The starting design is a 78-residue helical minibinder that lays its second and third helices against the target, a GTP cyclohydrolase 1 type 2 homolog from the Terrabacteria group. Every complex described here is a computed model, and every outcome is a prediction rather than a measurement.

Target sequence: MTTGNQLIARFEKFANPQLAEKWDHVGLQIGNPDLPITRLITTLDVRPEVVDEAIEQNVDFIFAHHPIMFHPAKDLDTRDPQNAMYAKLLANNITVYAAHTNLDTANGGMNDWLADQLHLTNTVPLVPAGNDPISGEPVGMGRVGELAEPLTLQKFAKYCMDVFGIRGLRLIVNPLDQEREIKRVAVLGGAGQDFYQQALEAGADAYVTGDVSYHFAHDMIANHLVVIDPGHHIEVVAAHQLANLITQWKNENNWQFEVLESRVNTEPFTFITK

Starting binder sequence: MTFLERKRRELERRLEDFPPPDARFFRRVFRLFLRNYDRLRRRGFSRRERERKFESGFRQLREWMEGQLRILRAQARQ

Here is the predicted structure of the unmutated complex.
Amino acid sequence: MTTGNQLIARFEKFANPQLAEKWDHVGLQIGNPDLPITRLITTLDVRPEVVDEAIEQNVDFIFAHHPIMFHPAKDLDTRDPQNAMYAKLLANNITVYAAHTNLDTANGGMNDWLADQLHLTNTVPLVPAGNDPISGEPVGMGRVGELAEPLTLQKFAKYCMDVFGIRGLRLIVNPLDQEREIKRVAVLGGAGQDFYQQALEAGADAYVTGDVSYHFAHDMIANHLVVIDPGHHIEVVAAHQLANLITQWKNENNWQFEVLESRVNTEPFTFITK
Amino acid sequence: MTFLERKRRELERRLEDFPPPDARFFRRVFRLFLRNYDRLRRRGFSRRERERKFESGFRQLREWMEGQLRILRAQARQ
Repeated sequence: MTTGNQLIARFEKFANPQLAEKWDHVGLQIGNPDLPITRLITTLDVRPEVVDEAIEQNVDFIFAHHPIMFHPAKDLDTRDPQNAMYAKLLANNITVYAAHTNLDTANGGMNDWLADQLHLTNTVPLVPAGNDPISGEPVGMGRVGELAEPLTLQKFAKYCMDVFGIRGLRLIVNPLDQEREIKRVAVLGGAGQDFYQQALEAGADAYVTGDVSYHFAHDMIANHLVVIDPGHHIEVVAAHQLANLITQWKNENNWQFEVLESRVNTEPFTFITK
Repeated sequence: MTFLERKRRELERRLEDFPPPDARFFRRVFRLFLRNYDRLRRRGFSRRERERKFESGFRQLREWMEGQLRILRAQARQ
């Protein structure tokens, strides 16, 4: 029987916890990684519906991108509605592991998956973060690369919607830049507004990132940076890609657990059009 | 005294120092533990395996309860 710790050890060679941001709480969230895995599920977010799915499917390990706990268990308030979810996980012996900013930084991780969806070539990290402690290769958040052929801004925006499977996005563009051709693209999954100057310095024709706030959008416009905000939830590609990686590793190691991908849509926003 | 009876007794002893809402919440959590223990039995897990799994989760529940009690006592001393 394969334990959670065996999977975690293999994953951490791929995306070492040392790559995570100092503020981040990656790794084991809850549960006992010494227990065997019989069924594992991958997800972007650990929401109540995902926990119920896991229980219904006899899952004993949730592999997530987003952490579920802000504070250690000792600081949890029993009156918090999320405590019902925590109680279900404990009571059903479901281990939760999160690969968050270490996955965002790792080579072959989140930002490479997003860059691959956009079909960017010759990619490099947008925000360098030193070298991988095992491979010695440069690592960092985000990617900067090039499309095979230039696209008009309108075509690029539609391309992003098709690539990410979304029905809408926010376009942040100075009126003077409406005719810009897009070839060099920076992408940073999740909330990357703080790194827009790195996209400018890299010479990106467009910057793709989520959760852009009102005042950051004004600054981006004033600096003539074209920004596509497709939402944070484009990171859902991780649920599929983590399932693929874990399936690959289980086959290489003759591990016998089943790998499921969560079928719950955790996108919190509903897109409404007139 | 059975394994589950010992665990229930430990839970109730620890709950003596909690306000009623907190005590009710942790009793509800304990019922989830009992439900899963019975589910594992129906799935064919041995008694040893079920007790091991229960104890693993219950240890974390104890830590949660201890942390909550420290918070409550710190607030009362202000």

The binder's second helix runs F25, V29, L32, F33 and N36 along a target helix stretching from N83 to N92, while R39 and R43 reach the target's N58. From the third helix, W64 rests against that same target helix, and K53, S56, Q60, Q68 and I71 meet the surrounding loops. Each candidate is compared with the baseline, the best design so far. All changes are in the binder.

The first candidate is G57L, at a third-helix glycine that only grazes the target's L90 and N93. It ranks far lower, and the model cannot place the binder reliably. Glycine probably lets the helix approach closely here, leaving no room for a leucine side chain.

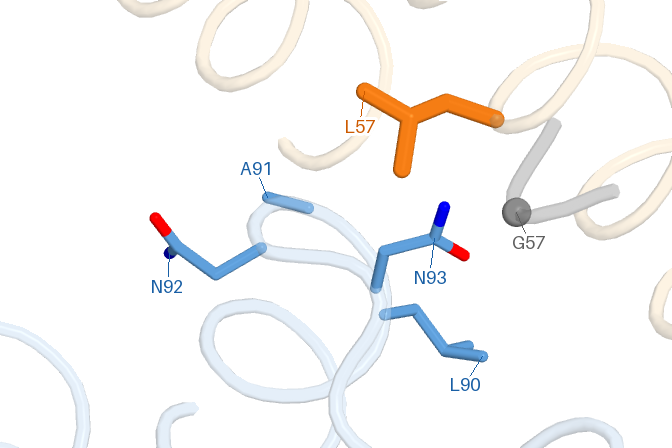
G57L beside target L90, A91, N92 and N93, with the old side chain in gray, the new one in orange and the target's residues in blue. The close-ups each come from a single predicted structure, whose polar contacts are dashed; some don't hold up in repeat predictions, and the text doesn't count them.

Next, R52H is paired with Q60G. R52 just brushes the target's D34 and L35, whereas Q60 hydrogen-bonds to the backbone of target G31 and lies against G31 and L90. The pair comes out far behind in the prediction, with no dependable pose. Removing the glutamine's hydrogen bond and putting a flexible glycine into a helix is a plausible cause, though the histidine may contribute.

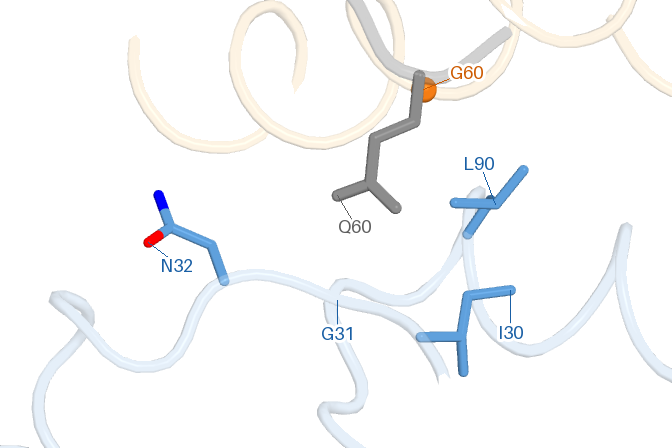
Q60G with target I30, G31, N32 and L90.

R39F and G67Q alter an arginine that hydrogen-bonds to target N58 and a glycine with no lasting target contact. This candidate also ranks much lower, and its placement is uncertain. Phenylalanine cannot supply the arginine's hydrogen bond, and glutamine adds bulk where there was none; either could be responsible.

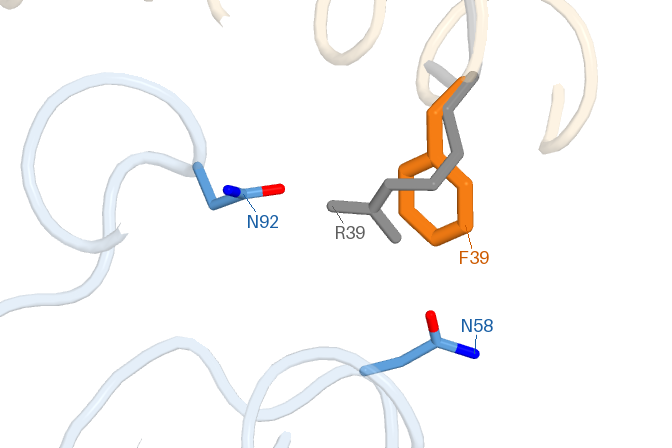
R39F laid onto the earlier design's pose, with target N58 and N92.

The following candidate combines F25Y and L32M on the second helix, where F25 sits against target T78 and N83, and L32 against A87 and K88. The prediction puts it well behind. Methionine keeps both of the leucine's partners, while tyrosine keeps T78 but loses N83. That hints that the added hydroxyl fits poorly, without clearing the methionine.

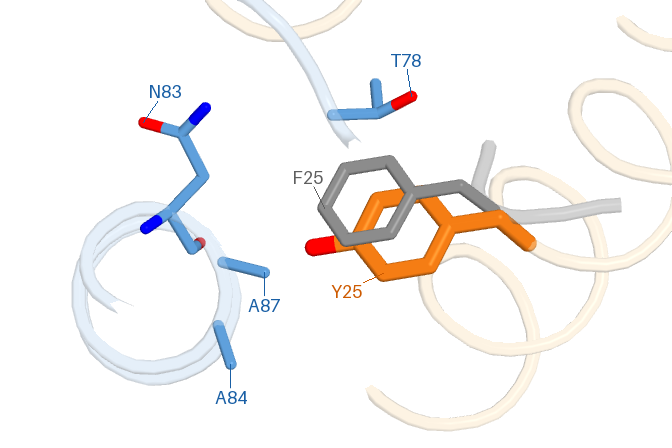
F25Y with target T78, N83, A84 and A87.

F25N then changes that phenylalanine alone, swapping the ring that touches target T78 and N83 for a small amide. It ranks lower. The asparagine gives up both partners and meets target D77 instead, so it seems unable to fill the space between loop and helix as the ring does.

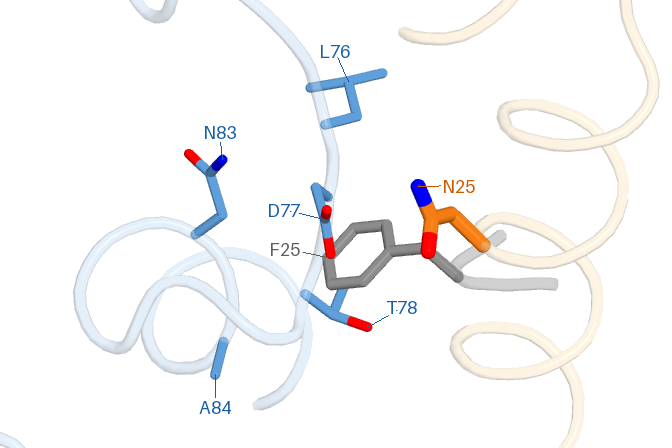
F25N with target L76, D77, T78, N83 and A84.

S56D and G67S come together on the third helix. S56 hydrogen-bonds to target N32, and G67 has no regular partner. This candidate comes out ahead in the prediction and becomes the baseline. Aspartate keeps the hydrogen bond and also nestles against N32 and L35, while the serine finds no consistent contact. The fuller fit at position 56 could explain the gain, but replacing a glycine may also steady the helix, and the two effects are not separated.

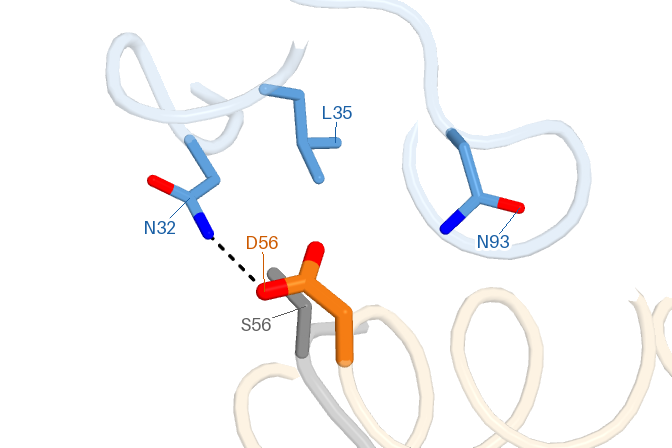
S56D with target N32, L35 and N93.

On this baseline, F33L replaces the ring that covers target L90 and A91. The result is a much lower rank and no trustworthy arrangement of the two chains. Leucine is still hydrophobic, so the patch apparently needs the reach or broad, flat face of phenylalanine as well.

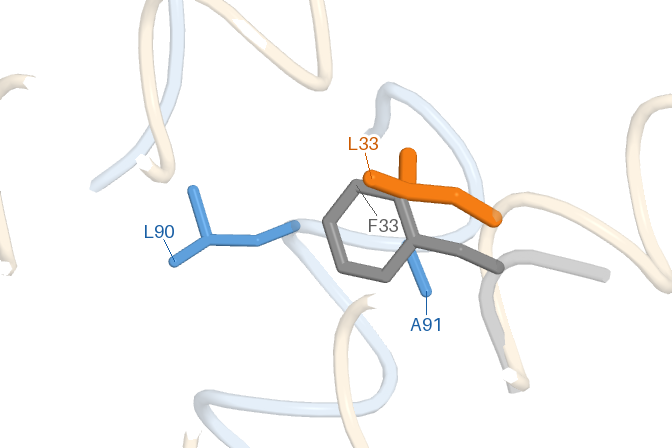
F33L with target L90 and A91.

D22E and R28L change two second-helix residues, neither of which holds a steady target contact in the current baseline. Together they fall far behind in the prediction, and the model does not settle on a pose. The contacts do not explain this.

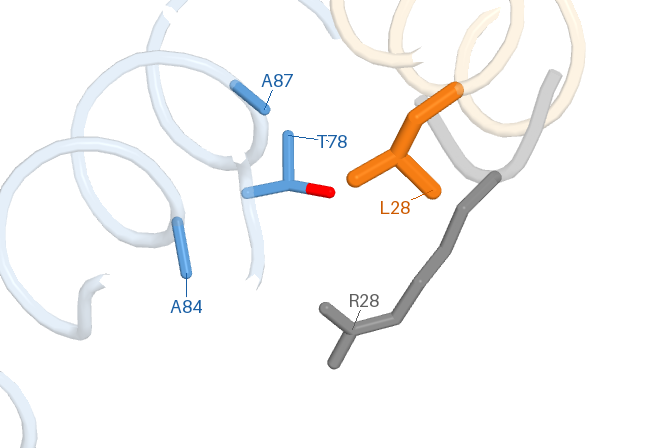
R28L with target T78, A84 and A87.

F33Q is tried alongside N36K. F33 lies over target L90 and A91, and N36 hydrogen-bonds to the backbone of A91 while touching A91 and N92. The candidate ranks far lower, again without a reliable pose. Glutamine puts a polar group on a nonpolar patch, and lysine is probably too long to reproduce the asparagine's backbone bond. The result is consistent with a need for the ring at position 33, although it cannot be assigned to one change.

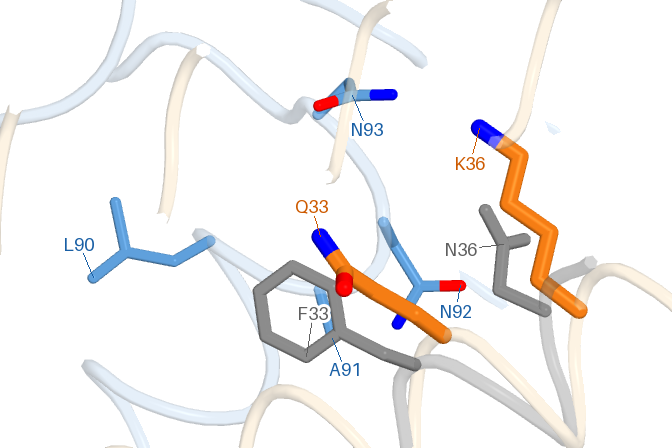
N36K and F33Q with target L90, A91, N92 and N93.

R52F concerns a third-helix arginine that makes no persistent target contact in this baseline. It ranks higher and is carried forward. The new ring settles against target L35, and since this is the only change, it earns the credit. The likely reason is that a phenyl ring covers an exposed leucine better than a mobile, charged side chain does.

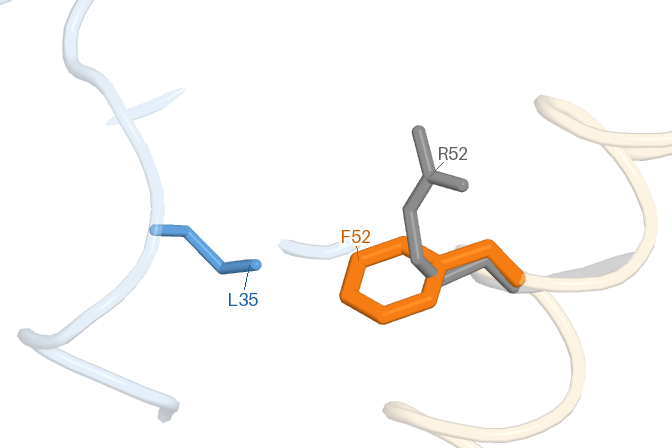
R52F with target L35.

F25Y returns, now with D56S. In this baseline F25 contacts target L76, T78 and N83, and D56 hydrogen-bonds to N32 and leans on N32 and L35. The combination comes out far behind in the prediction. Tyrosine keeps T78 and gains hydrogen bonds to the backbone of N83 and A84, but loses L76; serine retains only the bond to N32. Elsewhere, the binder's R39 loses a hydrogen bond to target N92, and K53 loses its side-chain contact with N93. The new hydrogen bonds evidently do not make up for the losses. Both tyrosine candidates fare poorly, but each carries a second change.

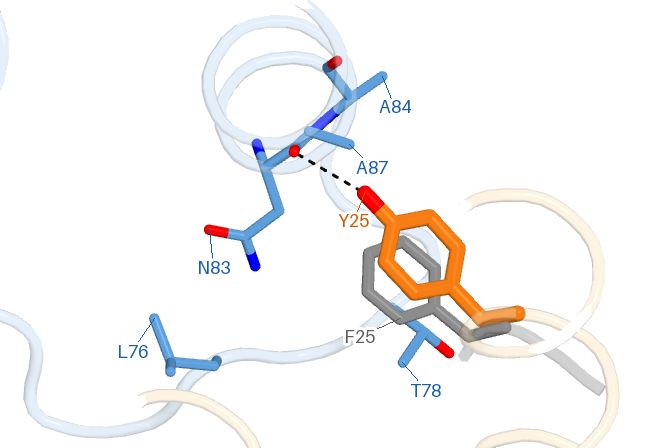
F25Y with target L76, T78, N83, A84 and A87.

K7A and Q75R lie near opposite ends of the binder. K7, on the first helix, has no regular contact with the target, and Q75 touches target K74. The ranking is essentially unchanged, so the baseline stays. The arginine forms a salt bridge with target D75, and the alanine remains uninvolved. An ion pair at the rim may add little because water already satisfies both charges.

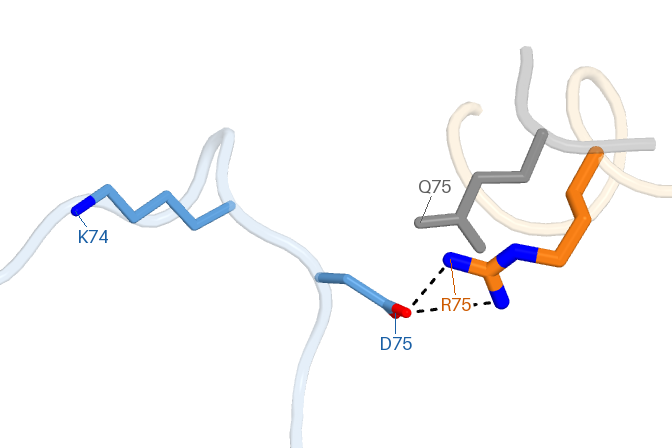
Q75R with target K74 and D75.

F25L puts a smaller hydrophobic residue in place of the ring lying against target L76, T78 and N83. It ranks much lower. Like the asparagine earlier, leucine touches D77 instead, and the binder also loses the contacts of R28 with target T78 and of W64 with A87. Hydrophobicity alone seems insufficient here; the size and shape of phenylalanine probably help seat both helices.

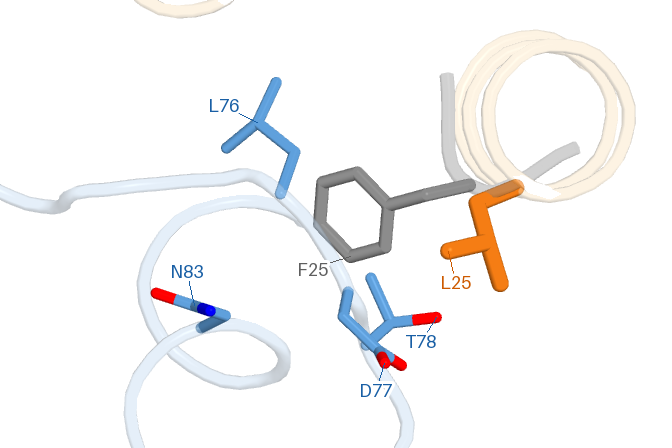
F25L with target L76, D77, T78 and N83.

D22E appears again, this time with K53L. D22 now touches target L76, while K53 rests against N93 and hydrogen-bonds to it through its own backbone. The pair comes out ahead in the prediction and becomes the baseline. Leucine preserves both interactions with N93 and adds L35, the target residue already covered by F52. Glutamate only skims L76 and T78. Farther along, the binder's W64 gains target P72, and Q68 gains hydrogen bonds to the backbone of P72 and K74, although R28 loses T78. Better burial of L35 is an attractive explanation, but neither change is tested alone. Since glutamate is tolerated here, suspicion for the earlier drop shifts toward R28L, albeit on a different baseline.

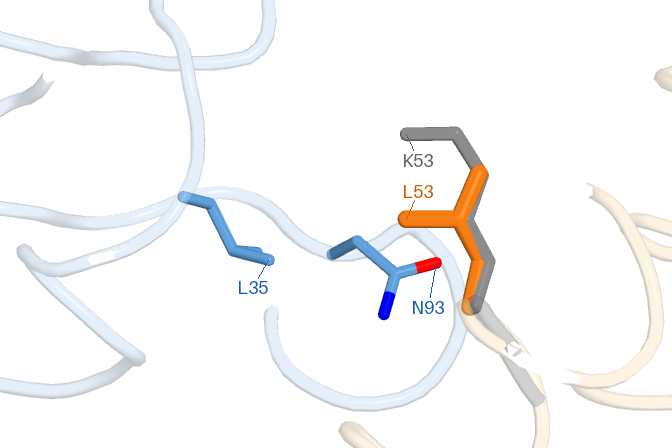
K53L with target L35 and N93.

S67T adds a methyl group to a serine that lightly touches target P72 and A73. The prediction leaves it about level, and the serine is kept. Threonine makes firmer contact with A73, but that small patch presumably buries too little to matter.

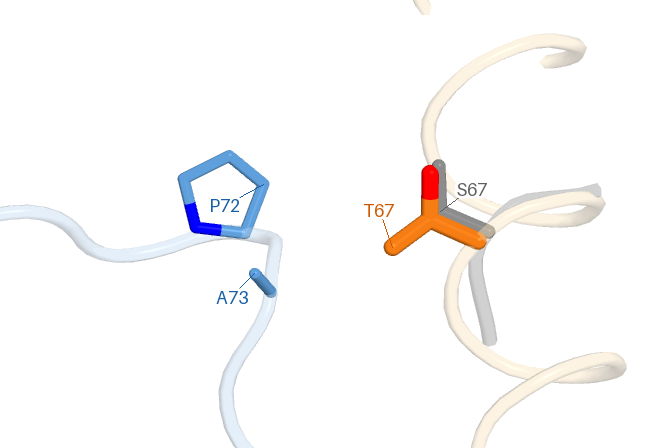
S67T with target P72 and A73.

The best design overall carries D22E, R52F, K53L, S56D and G67S. It ranks far higher than the start, and its interface is predicted with confidence.

Final binder sequence: MTFLERKRRELERRLEDFPPPEARFFRRVFRLFLRNYDRLRRRGFSRREREFLFEDGFRQLREWMESQLRILRAQARQ

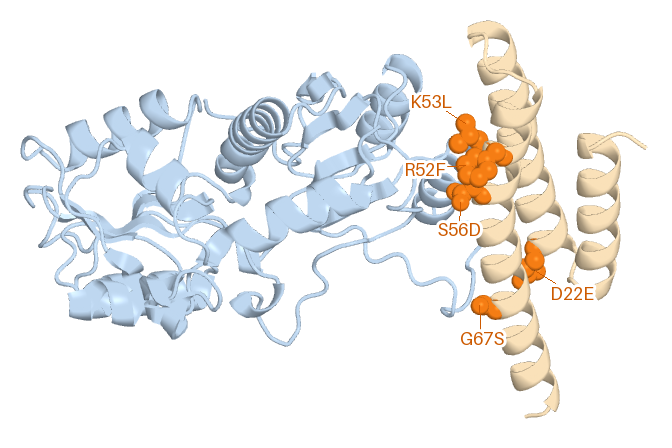
The whole final complex, with the target in pale blue, the binder in pale orange and the side chains that differ from the start as orange spheres.

Against this target, the predictions favor a hydrophobic center bordered by polar contacts. Phenylalanine is preferred at binder position 25, against target L76, T78 and N83, and at position 33, over L90 and A91; even leucine is a poor substitute at either. The binder's V29, L32 and W64 complete the center around target A87, although V29 and W64 are never varied. Target L35 offers a further hydrophobic patch, which suits phenylalanine at position 52 and, less certainly, leucine at 53.

Around this center, the favored design keeps hydrogen bonds from binder N36, Q60 and Q68 to the target's backbone, from R39 to target N58 and N92, and from D56 to target N32. The predictions argue against bulk at binder G57 and against smaller residues at 25 and 33. With less certainty, they also discourage tyrosine at 25, leucine at 28 and stripping out those hydrogen bonds. Extra rim contacts from threonine at 67 or arginine at 75 bring no evident predicted gain.